User: The target is the recombination protein NinB: MRSLEQNRMMWANLEDIAQQVVWYGVKLTKDEWKDVLTAALKKQKVVPGIEGGFVVIGARTSKMTVPEMTELIELSTAFGTQQGVKFRAFVDD

The starting minibinder is: SKQKERMKRNVDNFIKLVEKYIEEMKDKDKKEKEKLKKNLKKLKETKDKPKYSFDFMGVIMKFDLEGGEVTIEKGPGGSPVARADALLLMRSAQ

The predicted pose of the binder on its target:
Amino acid sequence: MRSLEQNRMMWANLEDIAQQVVWYGVKLTKDEWKDVLTAALKKQKVVPGIEGGFVVIGARTSKMTVPEMTELIELSTAFGTQQGVKFRAFVDD
Amino acid sequence: SKQKERMKRNVDNFIKLVEKYIEEMKDKDKKEKEKLKKNLKKLKETKDKPKYSFDFMGVIMKFDLEGGEVTIEKGPGGSPVARADALLLMRSAQ
Repeated sequence: MRSLEQNRMMWANLEDIAQQVVWYGVKLTKDEWKDVLTAALKKQKVVPGIEGGFVVIGARTSKMTVPEMTELIELSTAFGTQQGVKFRAFVDD
Repeated sequence: SKQKERMKRNVDNFIKLVEKYIEEMKDKDKKEKEKLKKNLKKLKETKDKPKYSFDFMGVIMKFDLEGGEVTIEKGPGGSPVARADALLLMRSAQ
């Protein structure tokens, strides 16, 4: 169980995505990327936002478990790779 | 209600973003592109009904116009990356 190492790796991936991905002309922060990618791992309910768009409801904001962080690391790697992201964890090998 | 009208407006904006997403799909994805075009046409034809659905790259989105919410299913046809794309488009439909 290496939750501190996984948390560091998760944030490193999110930061790489935030720095390198422009989504339809917009750059999201690493926290925004965490929210989107975390939501993608679960069945979601969304509602229309007052200012536009859709917002996730009923999502938990508590700390992630080790298995959940593993899933997020895997998703962020796959998504970022498809977007052309160079990950710092990839450099270590 | 305000929620219902908000849903209609935000879905129209979502449709415009999906059209842009389709325009940017690569030639290697031509079969997926044509399937998504077909599914979007169906969405445009059904979006005023009390309940309807949209198949985005295997990700099933179920719209409840009267309830003012959308359920995004974790189904066998949609990849996690496709789910991320769907959520990004929904989030961005402003």

Where do they meet?

Reply: All structures and binding outcomes here are computed, not measured. The binder's third helix lies against NinB's helices and the nearby Trp23 and Tyr24. Its third strand pairs with the target strand at Gln44 and Val46, and its first helix covers target Pro48 and Phe54.

User: Rate the binder mutant Arg6→Ala/Val81→Lys as positive, negative or null for affinity.

Reply: Negative, by prediction. In the first helix, Arg6 rests on target Pro48, Gly49 and Ile50, whereas alanine only grazes the first two. In the third, Val81 contacts target Ala78 and Phe79, while lysine moves to Gln82. Either loss of packing could be responsible, and the starting design stays.

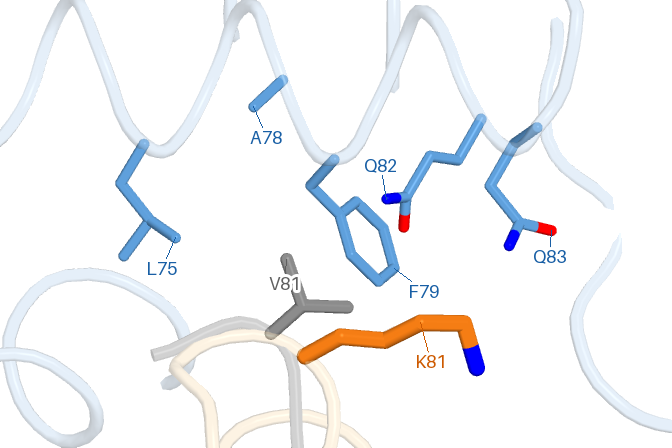
Val81→Lys near target Ala78, Phe79 and Gln82, with the old side chain gray, the new one orange and target residues blue. Only one of the repeated predictions is pictured each time, with dashes for its possible hydrogen bonds; a bond that most other predictions lack is treated as absent in the text.

User: Could Met90→Glu boost affinity?

Reply: No, predicted binding falls sharply. Met90, in the third helix, lies against target Phe54 and shares a backbone hydrogen bond with it. The mutant cannot be placed reliably, perhaps because a charge is costly to bury against that ring.

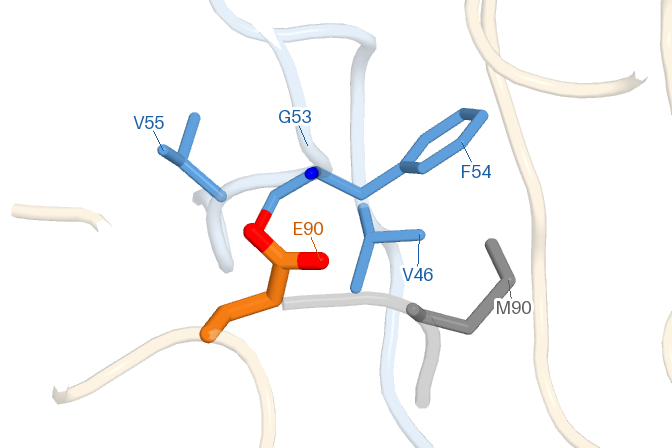
Met90→Glu laid onto the earlier pose, near target Val46 and Phe54.

User: Explain briefly how Leu87→Val/Leu88→Trp changes binding.

Reply: It severely erodes predicted binding. On the third helix, Leu87 covers target Ala39 and Ala40, and Leu88 sits among target Trp23, Trp33, Val36 and Phe79. No dependable complex emerges. Valine may be too short or tryptophan too bulky, but the pair cannot tell us which.

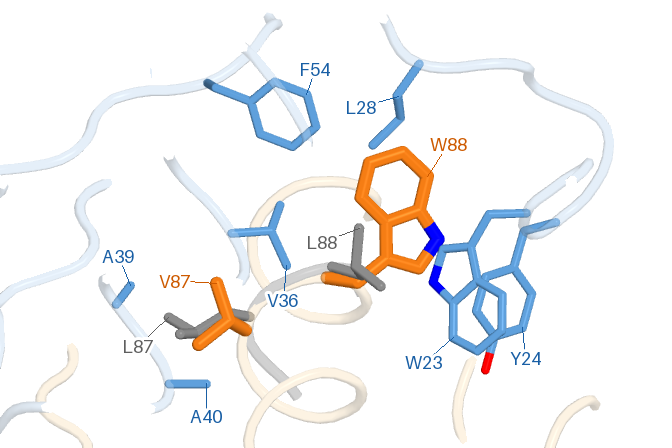
Leu87→Val/Leu88→Trp near target Trp23, Val36, Ala39 and Ala40.

User: What would you expect Ile72→Ala/Leu88→Arg to do to binding strength?

Reply: I would expect much weaker binding, and the mutant's placement is uncertain. Alanine trims the third-strand side chain that meets target Val46, while arginine brings a charge to Leu88's hydrophobic pocket. Either could do the damage.

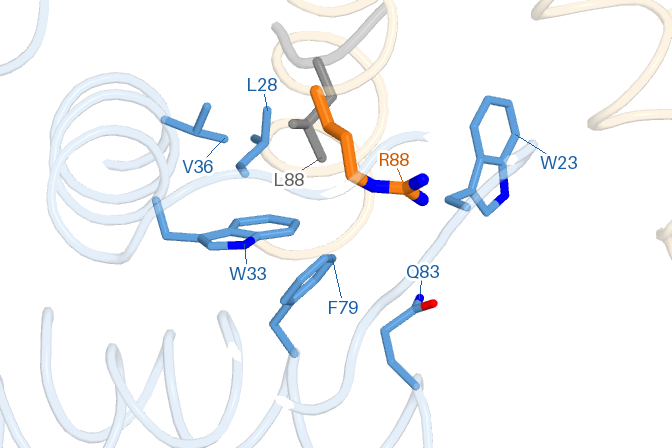
Leu88→Arg among target Trp23, Trp33, Val36 and Phe79.

User: How would you characterise the impact of Arg91→Lys on the bound state?

Reply: Its modelled stability is about the same. Late in the third helix, arginine's salt bridge to target Glu32 gives way to lysine's packing against Leu28 and Val36, which may compensate. The replacement is not kept.

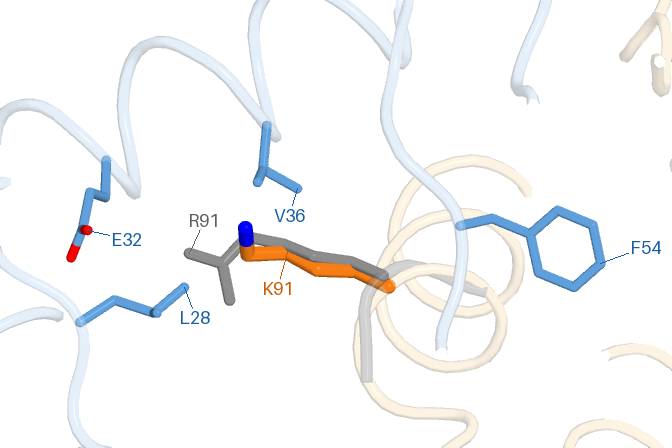
Arg91→Lys beside target Leu28, Glu32 and Val36.

User: How would binding shift with Lys74→Thr?

Reply: It is predicted to hardly shift. Lys74, on the third strand, only brushes target Leu41, so there seems little to lose. Threonine makes no lasting contact, though binder Glu73 now meets target Lys43. The starting design remains the best design so far.

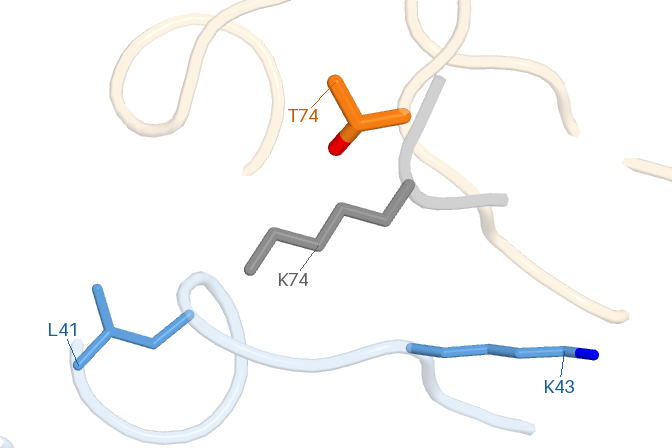
Lys74→Thr near target Leu41 and Lys43.

User: Is Met7→Ile positive, negative or null for affinity?

Reply: Strongly negative, by prediction. Met7 reaches from the first helix to target Pro48 and Phe54, and the mutant has no convincing docked arrangement. Isoleucine is also hydrophobic, so its shorter, branched shape may be the problem.

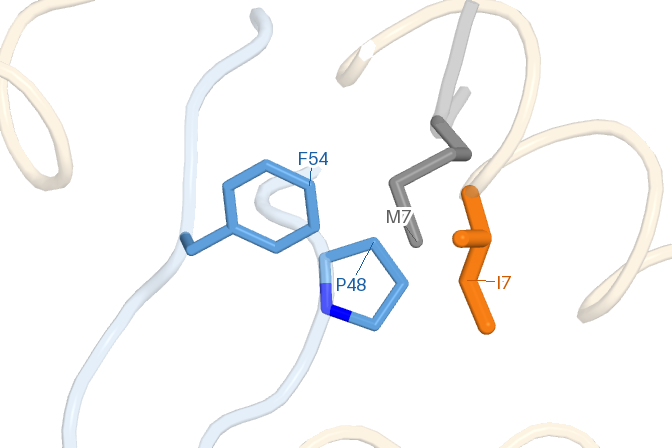
Met7→Ile beside target Pro48 and Phe54.

User: Could Leu88→Val boost binding?

Reply: No, computed binding drops steeply, leaving no trustworthy pose. Valine is one carbon smaller and probably underfills the pocket lined by target Trp23, Trp33, Val36 and Phe79. It also suits helices less well.

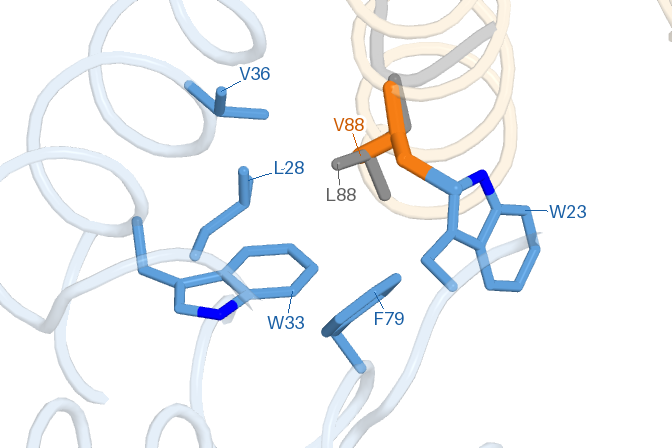
Leu88→Val among target Trp23, Trp33, Val36 and Phe79.

User: How does Val81→Ala change binding?

Reply: It greatly erodes predicted binding, and the binder's position becomes unclear. A lone methyl group presumably cannot cover target Ala78 and Phe79 as valine does.

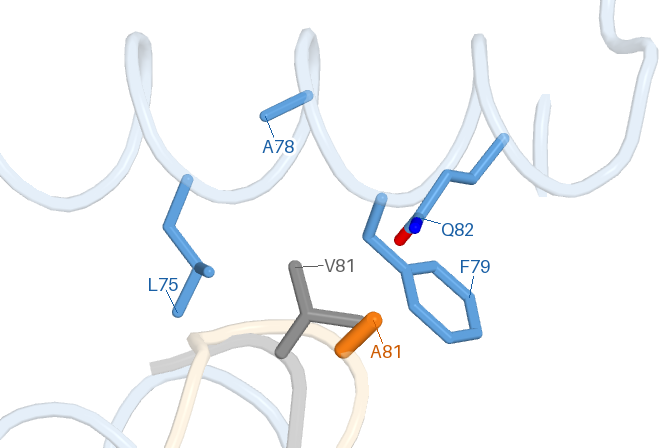
Val81→Ala near target Ala78 and Phe79.

User: What should Asn10→Tyr/Asp85→Glu do to binding strength, if anything?

Reply: It is expected to strengthen it greatly, making this the best design so far. Asn10, in the first helix, touches target Pro48, Gly52 and Phe54 and hydrogen-bonds to the backbone of Gly49 and Gly53, yet tyrosine holds no steady contact here. In the third helix, Asp85 rests on target Trp23, while glutamate only skims Trp23, Phe79 and Gln83.

Elsewhere, binder Thr71 gains contact with target Lys45 and Val47, and binder Ile72 a backbone hydrogen bond to Val46, while binder Arg6 and Met7 leave Pro48. These contacts do not readily explain the gain, and neither replacement can be credited alone. Both carry forward.

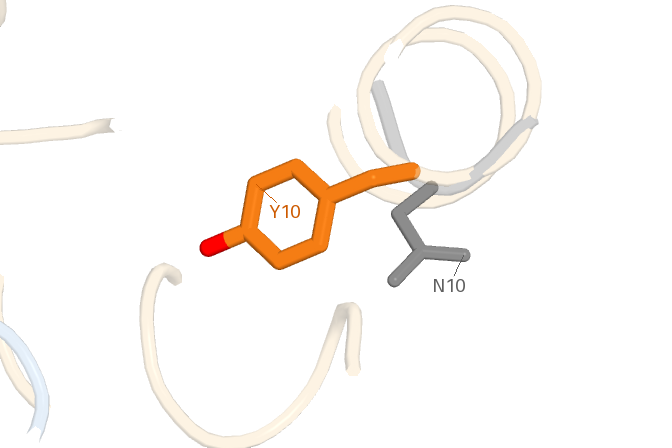
Asn10→Tyr with the old binder laid onto the new pose, and no target residue close enough to draw.

User: How does Glu69→Asp/Pro80→Ala affect the bound state?

Reply: The modelled complex is strongly destabilised relative to the new best design. Binder position 69, on the third strand, grazes target Val47 either way, and position 80, early in the third helix, keeps touching target Leu75. Two backbone hydrogen bonds, to target Val46 and Lys43, disappear, but the cause remains unclear.

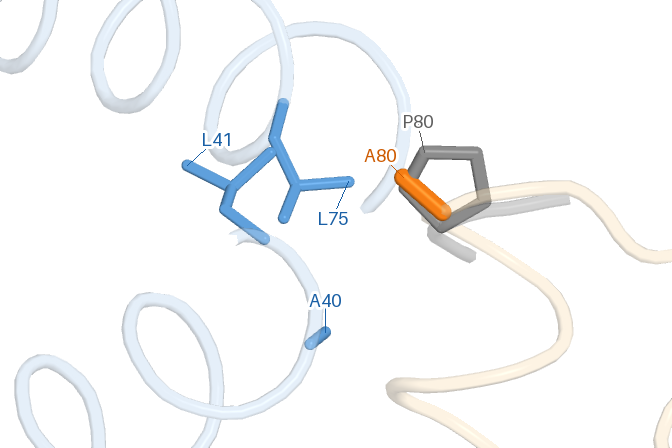
Pro80→Ala near target Ala40, Leu41 and Leu75.

User: How would binding shift if the binder took on Met90→Leu?

Reply: It is predicted to weaken greatly. Methionine now lies against target Pro48 and Phe54, whereas leucine scarcely reaches Val46. Together with the glutamate result, this suggests a need for a long, flexible, nonpolar side chain.

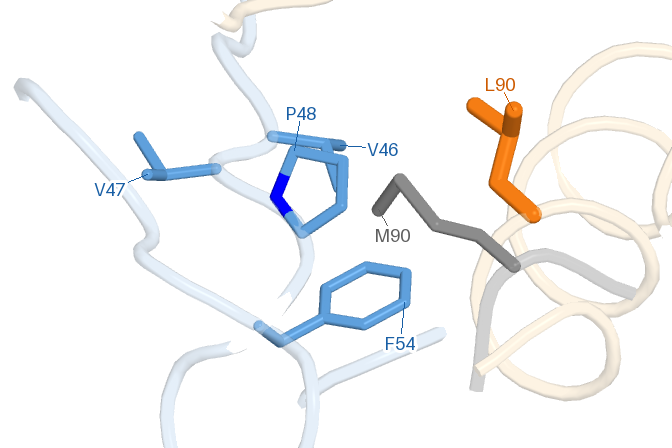
Met90→Leu near target Val46, Pro48 and Phe54.

User: Rate Lys74→Met/Arg91→Ile for affinity.

Reply: Strongly negative, as computed. In this pose Lys74 contacts target Gln44 and Lys45, which methionine abandons. Arg91 touches target Leu28, hydrogen-bonds to Gly52's backbone and forms a salt bridge with Glu32, while isoleucine merely brushes Val36. Both replacements remove contacts and a positive charge, so either may matter.

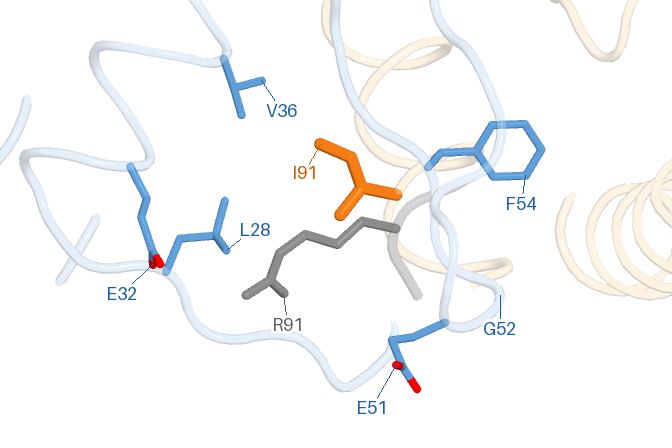
Arg91→Ile near target Leu28, Glu32, Val36 and Gly52.

User: Could Ile72→Phe raise affinity?

Reply: No, predicted affinity is far lower. Isoleucine's backbone hydrogen-bonds to target Val46, while phenylalanine makes only glancing contact with Gln44 and Val46. The ring may be too bulky for the strands to pair closely.

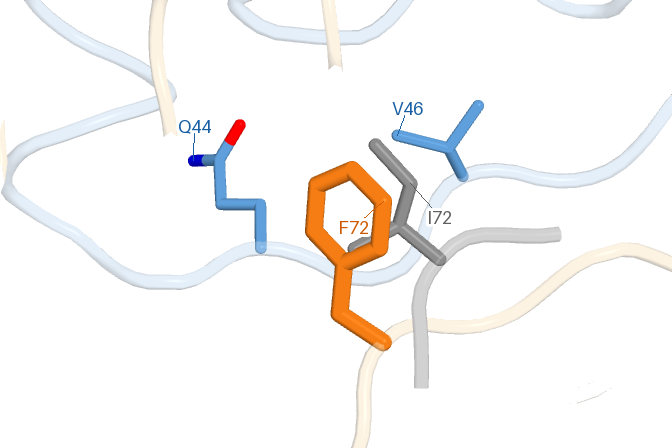
Ile72→Phe beside target Gln44 and Val46.

User: Explain briefly what Arg83→Met does to binding.

Reply: It boosts predicted binding and is carried forward. On the third helix, methionine gives up arginine's hydrogen bond to the backbone of target Ala40 but still packs there, so a nonpolar chain may suit this spot better. The pose also shifts, bringing binder Arg6, Met7 and Tyr10 onto target Pro48. The backbone bonds from binder Ile72 to target Val46 and from binder Gly75 to Lys43 are lost, so they appear dispensable.

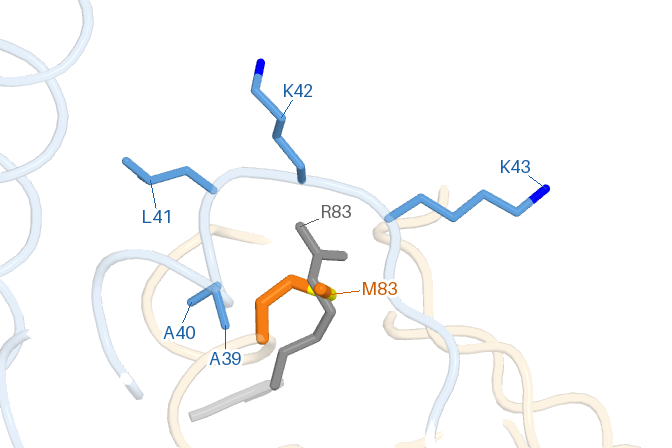
Arg83→Met near target Ala39, Ala40 and Lys42.

User: What would you expect from Leu89→Pro?

Reply: Far weaker predicted binding than the best design so far, with no reliable pose. Leu89 covers target Trp23 and Tyr24. Proline lacks both that reach and a backbone hydrogen-bond donor, so it probably also distorts the third helix.

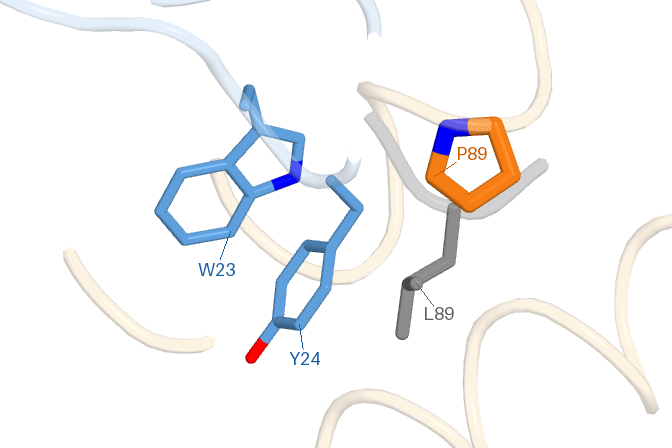
Leu89→Pro beside target Trp23 and Tyr24.

User: How would you characterise the bound state with Leu87→Phe?

Reply: It is predicted to be greatly destabilised. Leucine contacts target Ala39, Ala40 and Gln44. The ring keeps Ala39 but trades the others for Val36, Val46 and Val56, while binder Arg91 loses target Leu28. Despite the new hydrophobic neighbours, the extra bulk may disturb how the helix sits.

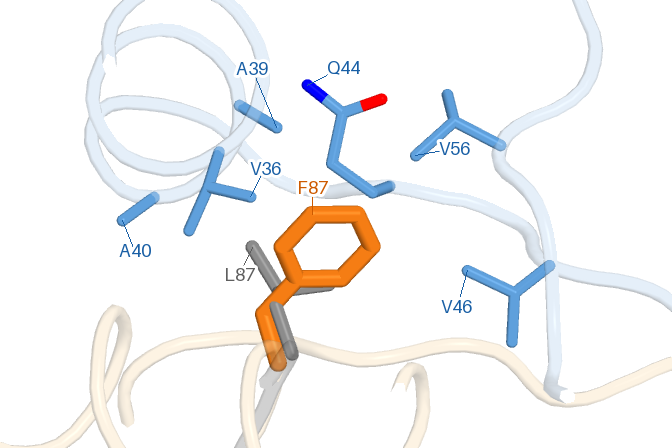
Leu87→Phe among target Val36, Ala39, Val46 and Val56.

User: How would binding shift with Arg91→Asn?

Reply: It is expected to weaken. Asparagine hydrogen-bonds to the backbone of target Phe54 but loses the Leu28 contact and Glu32 salt bridge. Since lysine is tolerated without that bridge, length and positive charge may matter more than the specific pairing.

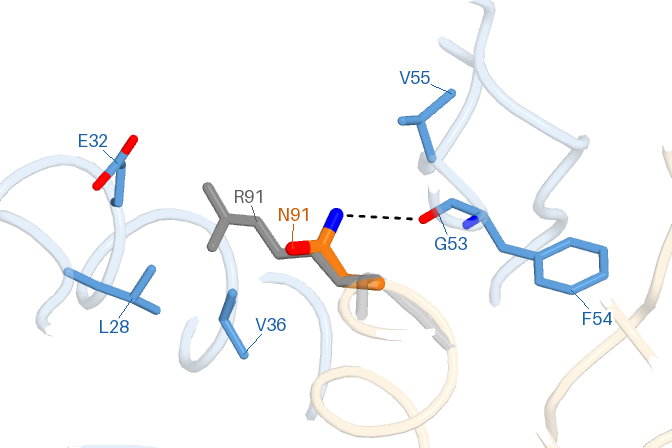
Arg91→Asn near target Leu28, Glu32 and Phe54.

User: Which design is best overall?

Reply: Asn10→Tyr/Arg83→Met/Asp85→Glu, which is predicted to bind far better than the start: SKQKERMKRYVDNFIKLVEKYIEEMKDKDKKEKEKLKKNLKKLKETKDKPKYSFDFMGVIMKFDLEGGEVTIEKGPGGSPVAMAEALLLMRSAQ

In its confidently modelled interface, binder Tyr10 lies against target Pro48, Gly52, Gly53 and Phe54 and hydrogen-bonds to the backbone of Gly49 and Gly52. Binder Met83 meets target Ala40, and binder Glu85 meets Trp23.

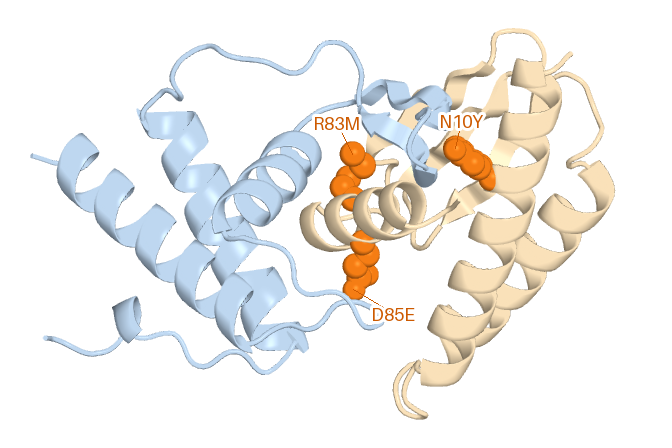
The final complex, with the target pale blue, the binder pale orange and side chains that differ from the start as orange spheres.

User: What does this target want from a binder?

Reply: The predictions favor a closely fitted hydrophobic surface on the binder's third helix: valine at 81, leucines at 87, 88 and 89, and methionines at 83 and 90. They also favor Met7 near target Pro48, Ile72 on the paired strand, and a long, positive side chain at 91 near target Leu28 and Glu32. Binder Tyr10 and Glu85 are supported only as a pair.

They argue against charge at 90, smaller side chains at 81 or 88, phenylalanine at 72 or 87, and proline at 89. Shape appears to count as much as hydrophobicity, since even isoleucine at 7 or leucine at 90 sharply lowers predicted binding.